An arginine on one of the target's strands sat within reach of two aspartates from the binder, forming a salt bridge with each and a backbone hydrogen bond with one. The target was a family I36 peptidase inhibitor from Streptosporangiaceae, and the binder was a 123-residue nanobody.

Target sequence: MLAKITTALAVAASLALTPVAAHATATTATAKPNLRACYDGKCKLTLTKSVSFRVSSRFGITRLAIAFNSSTVKVRGTGAYVSSQAVLGRGSTGSVNGIGVRILSLSGSKAVLRLSPVR

Starting nanobody: QLQLQESGPGLVKPSETLSLTCTVSGGSISSDDYSWGWIRQPPGKGLEWIGHIYYDGDHLYNPSLENRVTISVDTSKNQFSLKLSSVTAADTAVYYCARFTLDFFLEPVMDVRGQGTLVTVSS

Structure prediction before any mutation:
């Protein structure tokens, strides 16, 4: 049985952004996503569950976490004392700490995302 | 099937360091999908999250414990560990190692837990 054990950190600012659409390539995959390829903030991800992975500290964070449901993708960037978040709806884009995120497709069981540095 | 097994001394003297190791079998600790960590349950009390670590070394600790906690990973042994320094009787508890995933709210959720080991802090 899963047990939910939650310890809230000191409250960090959370930003909900209204995103702008960007170009996409869809990939159908059943295999584990290649999260190491996302280190520089530039990759295409096909997700079937929540993930958390390291990103370059040049973005001012060190880790990106992504969760989704049938309508929404939530992306959180964290570092030592920094937490930033974007909440994206179907067909939209946004960014966390200069990492742009575009939803290519979204269902309750799968999210296809394109990450790219905003600069 | 993934299994987690705690090991370490069951008795620790006050002011010393509590040290536990968790051995992961039936799966790899080197995973981007999961984090690895520790929880404890003092006698008669609820579960308390201690912290977790990703295999690449990024970690997050309970703020109330963070000055005393070190969680480490050894990917070559498929193990992770807890050190809790300067223990007192208040640190007596059953300690569990666990694997965590993230829910939609990006909160850690324990999905696999070890059987637990009692650590008593006593003279």

Residues are numbered sequentially along each chain, not by an antibody scheme. All structures and binding outcomes here were estimated by computation, and none was measured.

That arginine was the target's R54, which together with R63 engaged D56 and D58 in CDR2, the second of the nanobody's three binding loops. In CDR1, D33 and Y34 met the target's K49. In CDR3, F104 and L106 lay across the target strands carrying A65 to N69 and T72 to R76. Each trial made one or more replacements in the incumbent, the best design up to that point.

Trial 1 set F104G against the incumbent, and the prediction was a tie. The phenylalanine had covered the target's A67, F68, N69, T72 and K74, whereas glycine only grazed A67. The binder shifted, giving up CDR1 contacts with target residues L35 and K49 and finding others at T62 and Y81, which may have compensated. The starting design stayed.

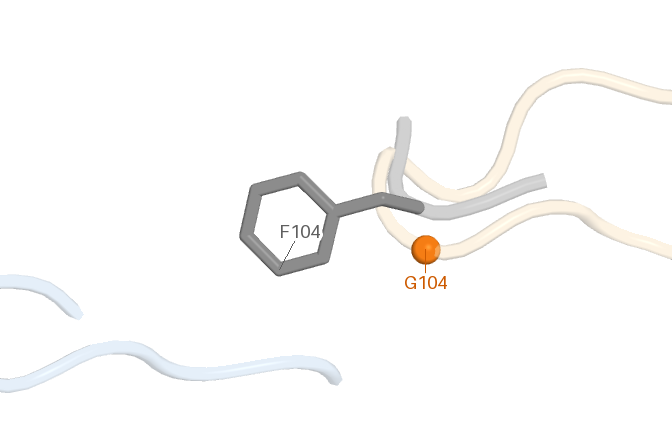
F104G, with the old binder laid onto the new pose, the old side chain gray and the new residue orange; target residues, blue in close-ups, are too distant to appear. The close-ups each come from a single predicted structure, whose polar contacts are dashed; some don't hold up in repeat predictions, and the text doesn't count them.

In trial 2, F104I and D111G yielded a binder predicted to be looser. F104 had rested on the target patch around A67, and the binder's D111 against the target's L2. The variant could not be placed reliably, so its contacts are unknown and neither replacement can be blamed alone.

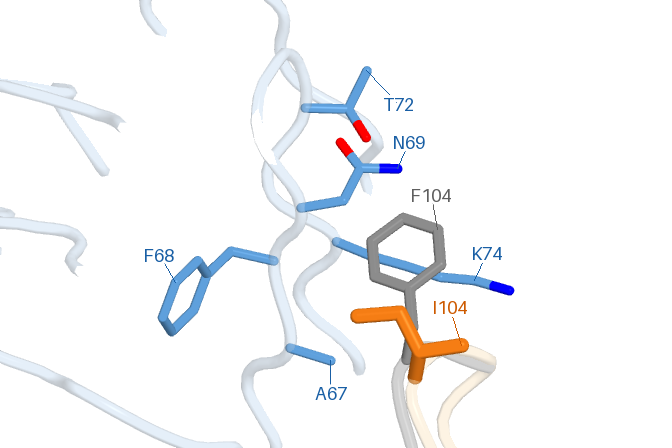
F104I, with the target's A67, F68, N69, T72 and K74.

The binder bearing D56S and P108L, in trial 3, was expected to stick worse than the incumbent. D56 had formed salt bridges with the target's R54 and R63, while P108 had no regular partner. No dependable pose emerged. Losing a negative charge beside two arginines is a plausible cause, but removing a proline could also have changed the shape of CDR3.

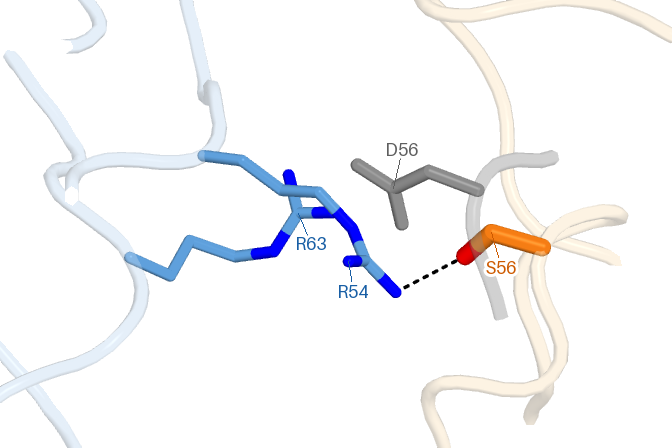
D56S, with the target's R54 and R63.

Following S31Q in trial 4, the complex showed essentially unchanged predicted binding. Serine had made no consistent contact, and the longer glutamine just brushed the target's K32. The pose moved and a hydrogen bond from the binder's Y55 to the target's R36 disappeared, with no evident net cost.

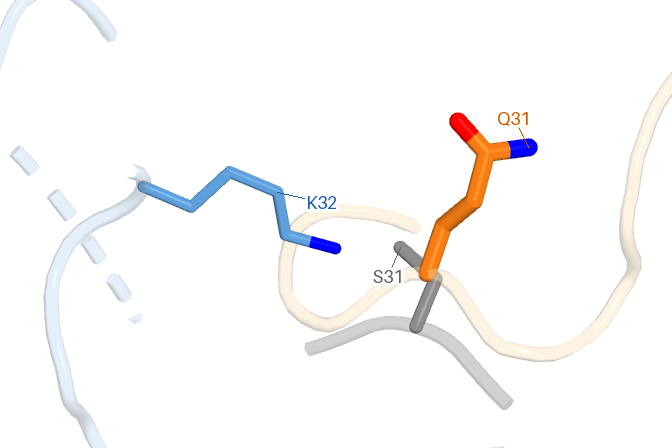
S31Q, with the target's K32.

Trial 5, E107T versus the incumbent, was a computed draw. Glutamate had only skimmed the target's R76, and after a change of pose threonine skimmed A8 and L9 instead. Despite their opposite charges, E107 and R76 had not formed a salt bridge, so there was probably little to lose.

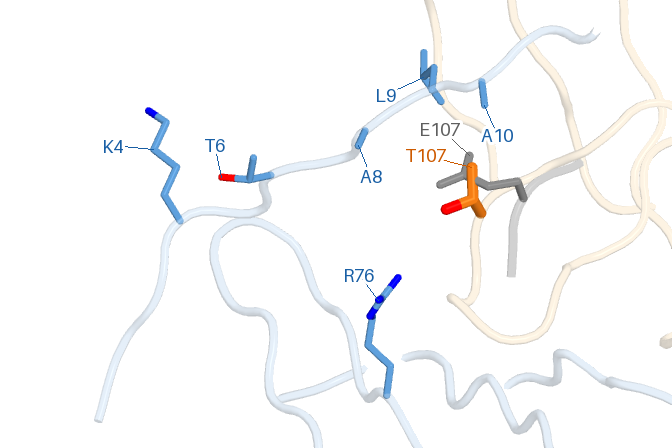
E107T, with target residues including A8, L9 and R76.

D58P, applied in trial 6, gave a looser binder in the prediction. The aspartate had paired with the target's R54 and R63, and the proline variant had no trustworthy placement. Proline removes the charge, restricts the backbone and lacks an amide hydrogen, any of which might have unsettled CDR2.

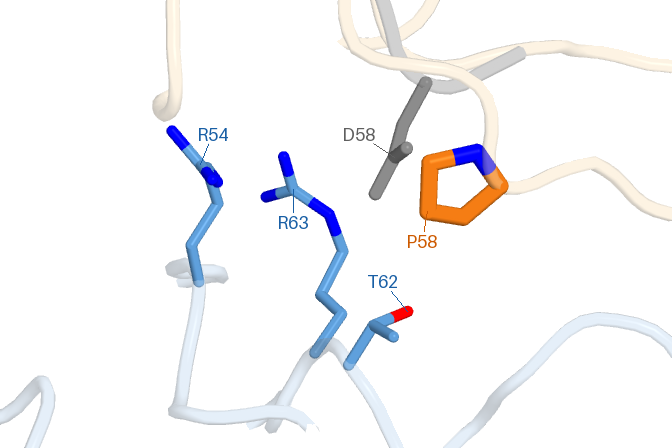
D58P, with the target's R54, T62 and R63.

With L102D, the binder of trial 7 was predicted to hold the target less well than the incumbent. Leucine had made a backbone hydrogen bond to the target's S50, and the variant's position was too uncertain to read. Aspartate could in principle make the same bond, so that contact does not explain the loss. A charged group may have been costly to shield from water here.

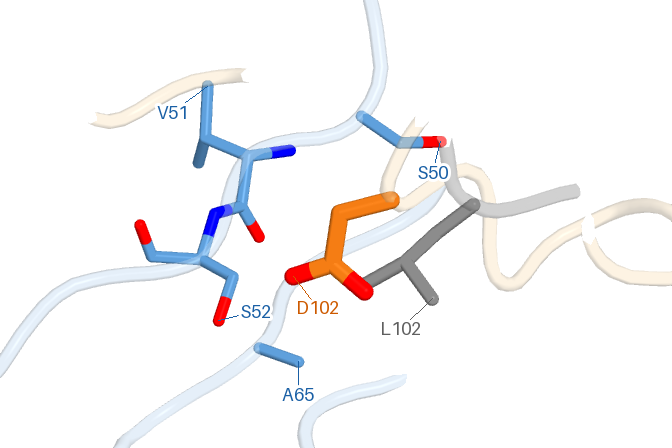
L102D, laid onto the earlier design's pose, with the target's S50, V51, S52 and A65.

After D103S and E107D in trial 8, modelled binding was impaired. The original residues had been only marginally in touch with the target, D103 at A67 and E107 at R76, and the variant gave no reliable pose. Such faint contacts leave the result unexplained. The starting design remained the incumbent.

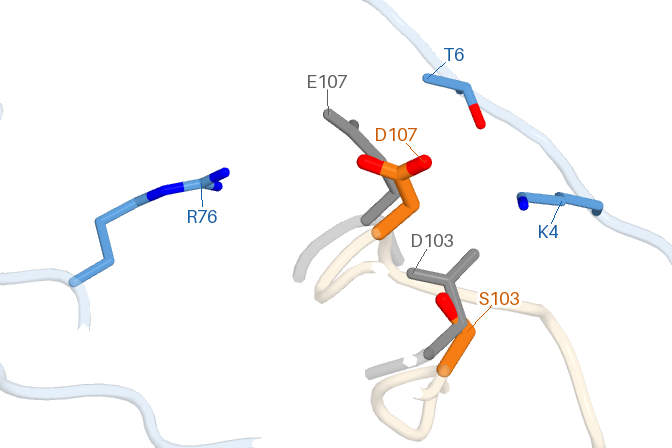
D103S and E107D, laid onto the earlier design's pose, with the target's K4, T6 and R76.

Trial 9 compared L106F with the incumbent, and the predicted advantage went to the variant. Leucine had lain against the target's A65, I66, A67, K74 and R76. Phenylalanine kept those neighbours and also reached V75 and Q85, although in the adjusted pose binder positions 105 and 106 lost their backbone hydrogen bonds to R76. A broad ring probably suited this surface of small nonpolar groups and long lysine and arginine stems. L106F was carried forward.

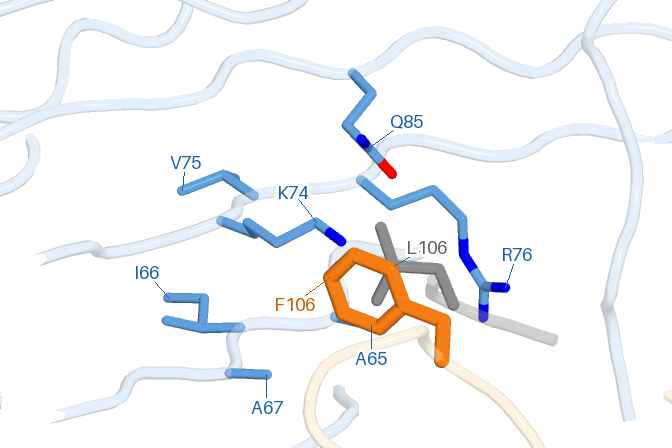
L106F, with the target's A65, I66, A67, K74, V75, R76 and Q85.

In trial 10, F105N and E107R produced a binder computed to be tighter. F105 had hardly met the target's K74, but asparagine formed a hydrogen bond with it as the pose shifted. Position 107 merely traded a glancing contact with the target's A3 for one with T7. The new bond is the more obvious explanation, though the replacements were not tested separately. Both joined the incumbent.

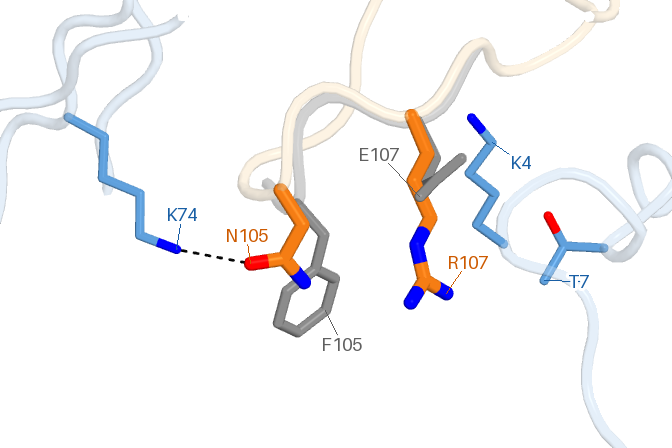
F105N and E107R, with the old binder laid onto the new pose and the target's K4, T7 and K74.

The binder carrying F104Y, in trial 11, was expected to stick about as well as the incumbent. Tyrosine preserved the ring's packing against the target's A67, F68, N69 and K74, and made a hydrogen bond to T72. Meanwhile the binder's Y34 went from hydrogen bonding with the target's K49 to leaning on it. These changes may have balanced out, and F104 stayed.

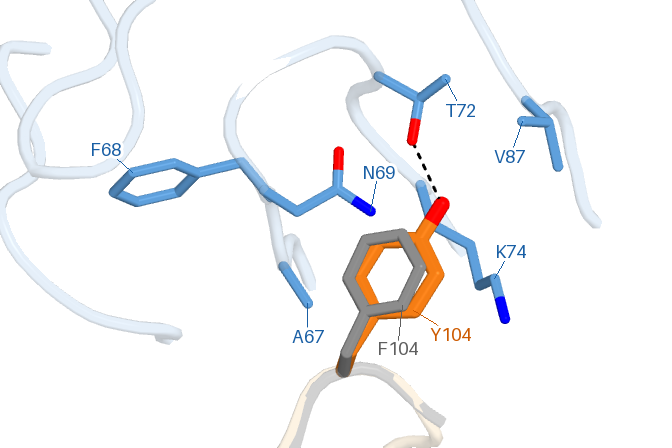
F104Y, with the target's A67, F68, N69, T72, K74 and V87.

Following R107K in trial 12, predicted binding stayed level. Arginine had grazed the target's T7, and lysine found no lasting partner, while the binder's Y34 gained packing against the target's K49. Exchanging positive side chains at the fringe of the interface seemed to matter little, and R107 was retained.

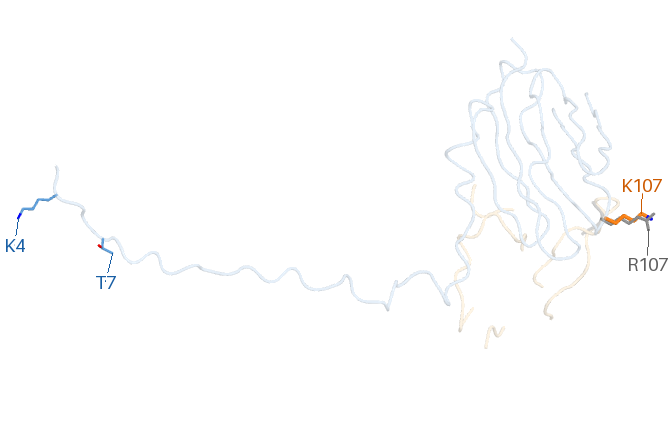
R107K, with the target's K4 and T7.

Trial 13 matched D58E against the incumbent for a predicted tie. Aspartate had packed against and formed salt bridges with the target's R54 and R63, whereas glutamate kept only the bridge to R63. The binder's Y54 also lost its hydrogen bond to the target's S52. The position apparently tolerated a longer acid, even with the R54 pairing gone, but D58 stayed.

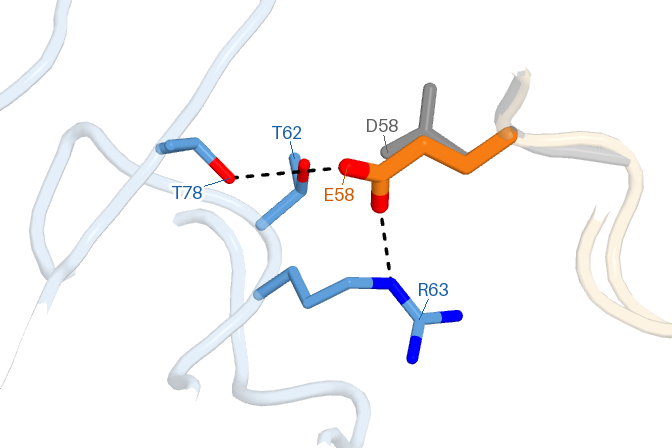
D58E, with the old binder laid onto the new pose and the target's T62, R63 and T78.

L60K, in trial 14, yielded a binder modelled as equivalent to the incumbent. Neither side chain at this CDR2 position engaged the target consistently. The altered pose added a salt bridge between the binder's D33 and the target's K32 without apparent benefit, and the replacement was dropped.

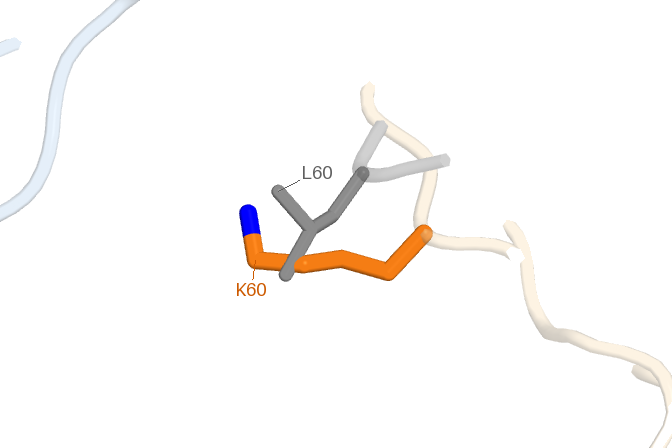
L60K, with no target residue near enough to be drawn.

In trial 15, the binder bearing G57L was predicted to hold on about as well as the incumbent. Although it sat between the binder's D56 and D58, position 57 had no persistent target contact before or after, which suggests there was room for the extra bulk. The binder's Y34 exchanged its hydrogen bond to the target's K49 for packing. Glycine was kept.

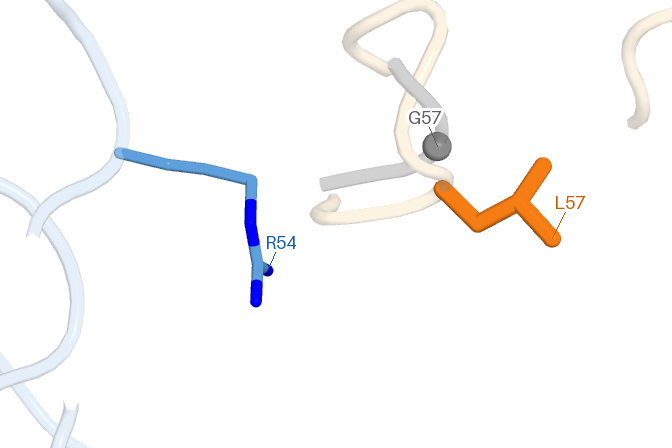
G57L, with the target's R54.

Following D33V in trial 16, the complex showed greatly improved predicted binding. Aspartate had both packed against the target's K49 and formed a salt bridge with it, and valine kept only the packing. The pose shifted, and the backbone of the binder's D32 made a hydrogen bond to the backbone of the target's S52, while the binder's Y54 lost its bond to S52.

An exposed salt bridge often earns little, because both charges must give up some contact with water. Valine can rest against a lysine's hydrocarbon stem and favors an extended backbone, so it may have helped CDR1 settle against the target strand. D33V entered the incumbent.

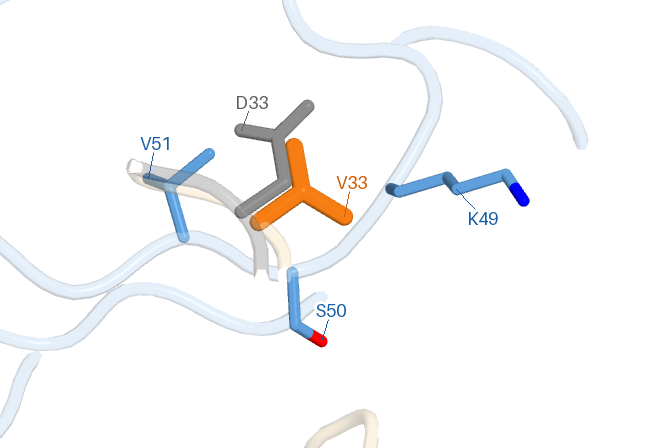
D33V, with the old binder laid onto the new pose and the target's K49, S50 and V51.

Trial 17 put V33D and R107T against the incumbent, and the prediction favored the incumbent by a wide margin. The salt bridge to the target's K49 returned, as did the bond from the binder's Y54 to the target's S52, and the backbone link between D32 and S52 vanished. Position 107 had no stable contact with either side chain. A contribution from R107T cannot be excluded, but this mirror image of trial 16 points to position 33.

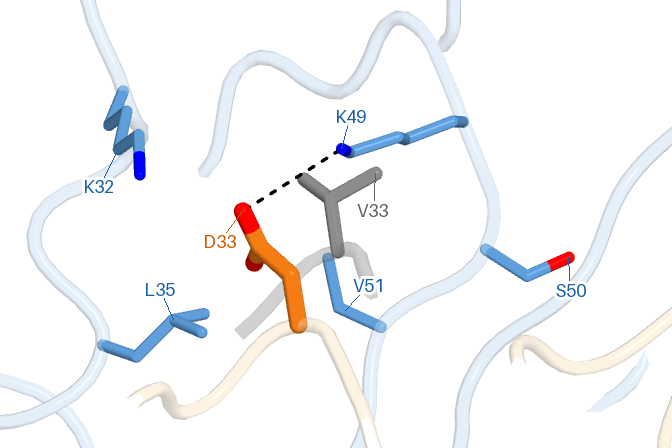
V33D, with the target's K32, L35, K49, S50 and V51.

G57N, applied in trial 18, gave a binder computed to be on a par with the incumbent. The pose moved, but asparagine, like glycine before it, only brushed the target's R54. Its polar side chain seemed to find nothing useful to do, and it was not adopted.

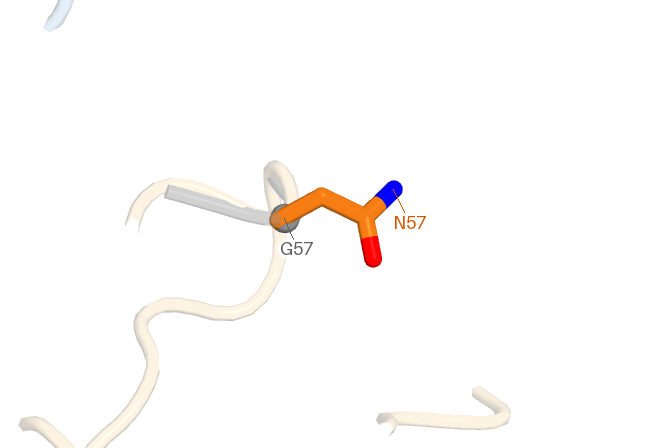
G57N, with the old binder laid onto the new pose and no target residue near enough to be drawn.

The best design overall was the one from trial 16, carrying D33V, F105N, L106F and E107R. It was predicted to bind far better than the starting nanobody, and its interface was modelled with confidence.

Final nanobody: QLQLQESGPGLVKPSETLSLTCTVSGGSISSDVYSWGWIRQPPGKGLEWIGHIYYDGDHLYNPSLENRVTISVDTSKNQFSLKLSSVTAADTAVYYCARFTLDFNFRPVMDVRGQGTLVTVSS

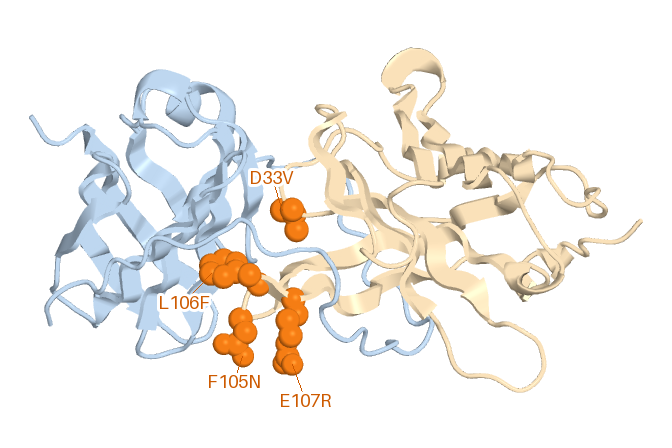
The whole final complex, with the target pale blue, the binder pale orange and the side chains that differ from the start as orange spheres.

Against this target, the predictions favor a binder that gives each part of the site its own chemistry. In CDR1 they strongly prefer valine to aspartate at position 33, beside the target's K49, in a pose where the binder's D32 bonds backbone to backbone with S52 and its Y34 hydrogen bonds to K49. In CDR2 they favor keeping acids at 56 and 58, facing the target's R54 and R63. Either aspartate or glutamate served at 58, while the evidence for 56 came from a paired replacement.

In CDR3 they favor leucine over aspartate at 102, and an aromatic ring at 106 to cover the target's A65 to A67 and K74 to R76. Asparagine at 105, bonded to the target's K74, was favored together with arginine at 107. Binder position 104 made broad contacts yet accepted tyrosine and, with a change of pose, even glycine. Single replacements at 31, 57, 60 and 107 made little difference.

The predictions argue against proline at 58 and aspartate at 33 or 102. Although the site is rich in lysine and arginine, they do not favor answering every positive charge with a negative one: acids suited the target's R54 and R63, while K49 was better met by a small, branched, nonpolar side chain.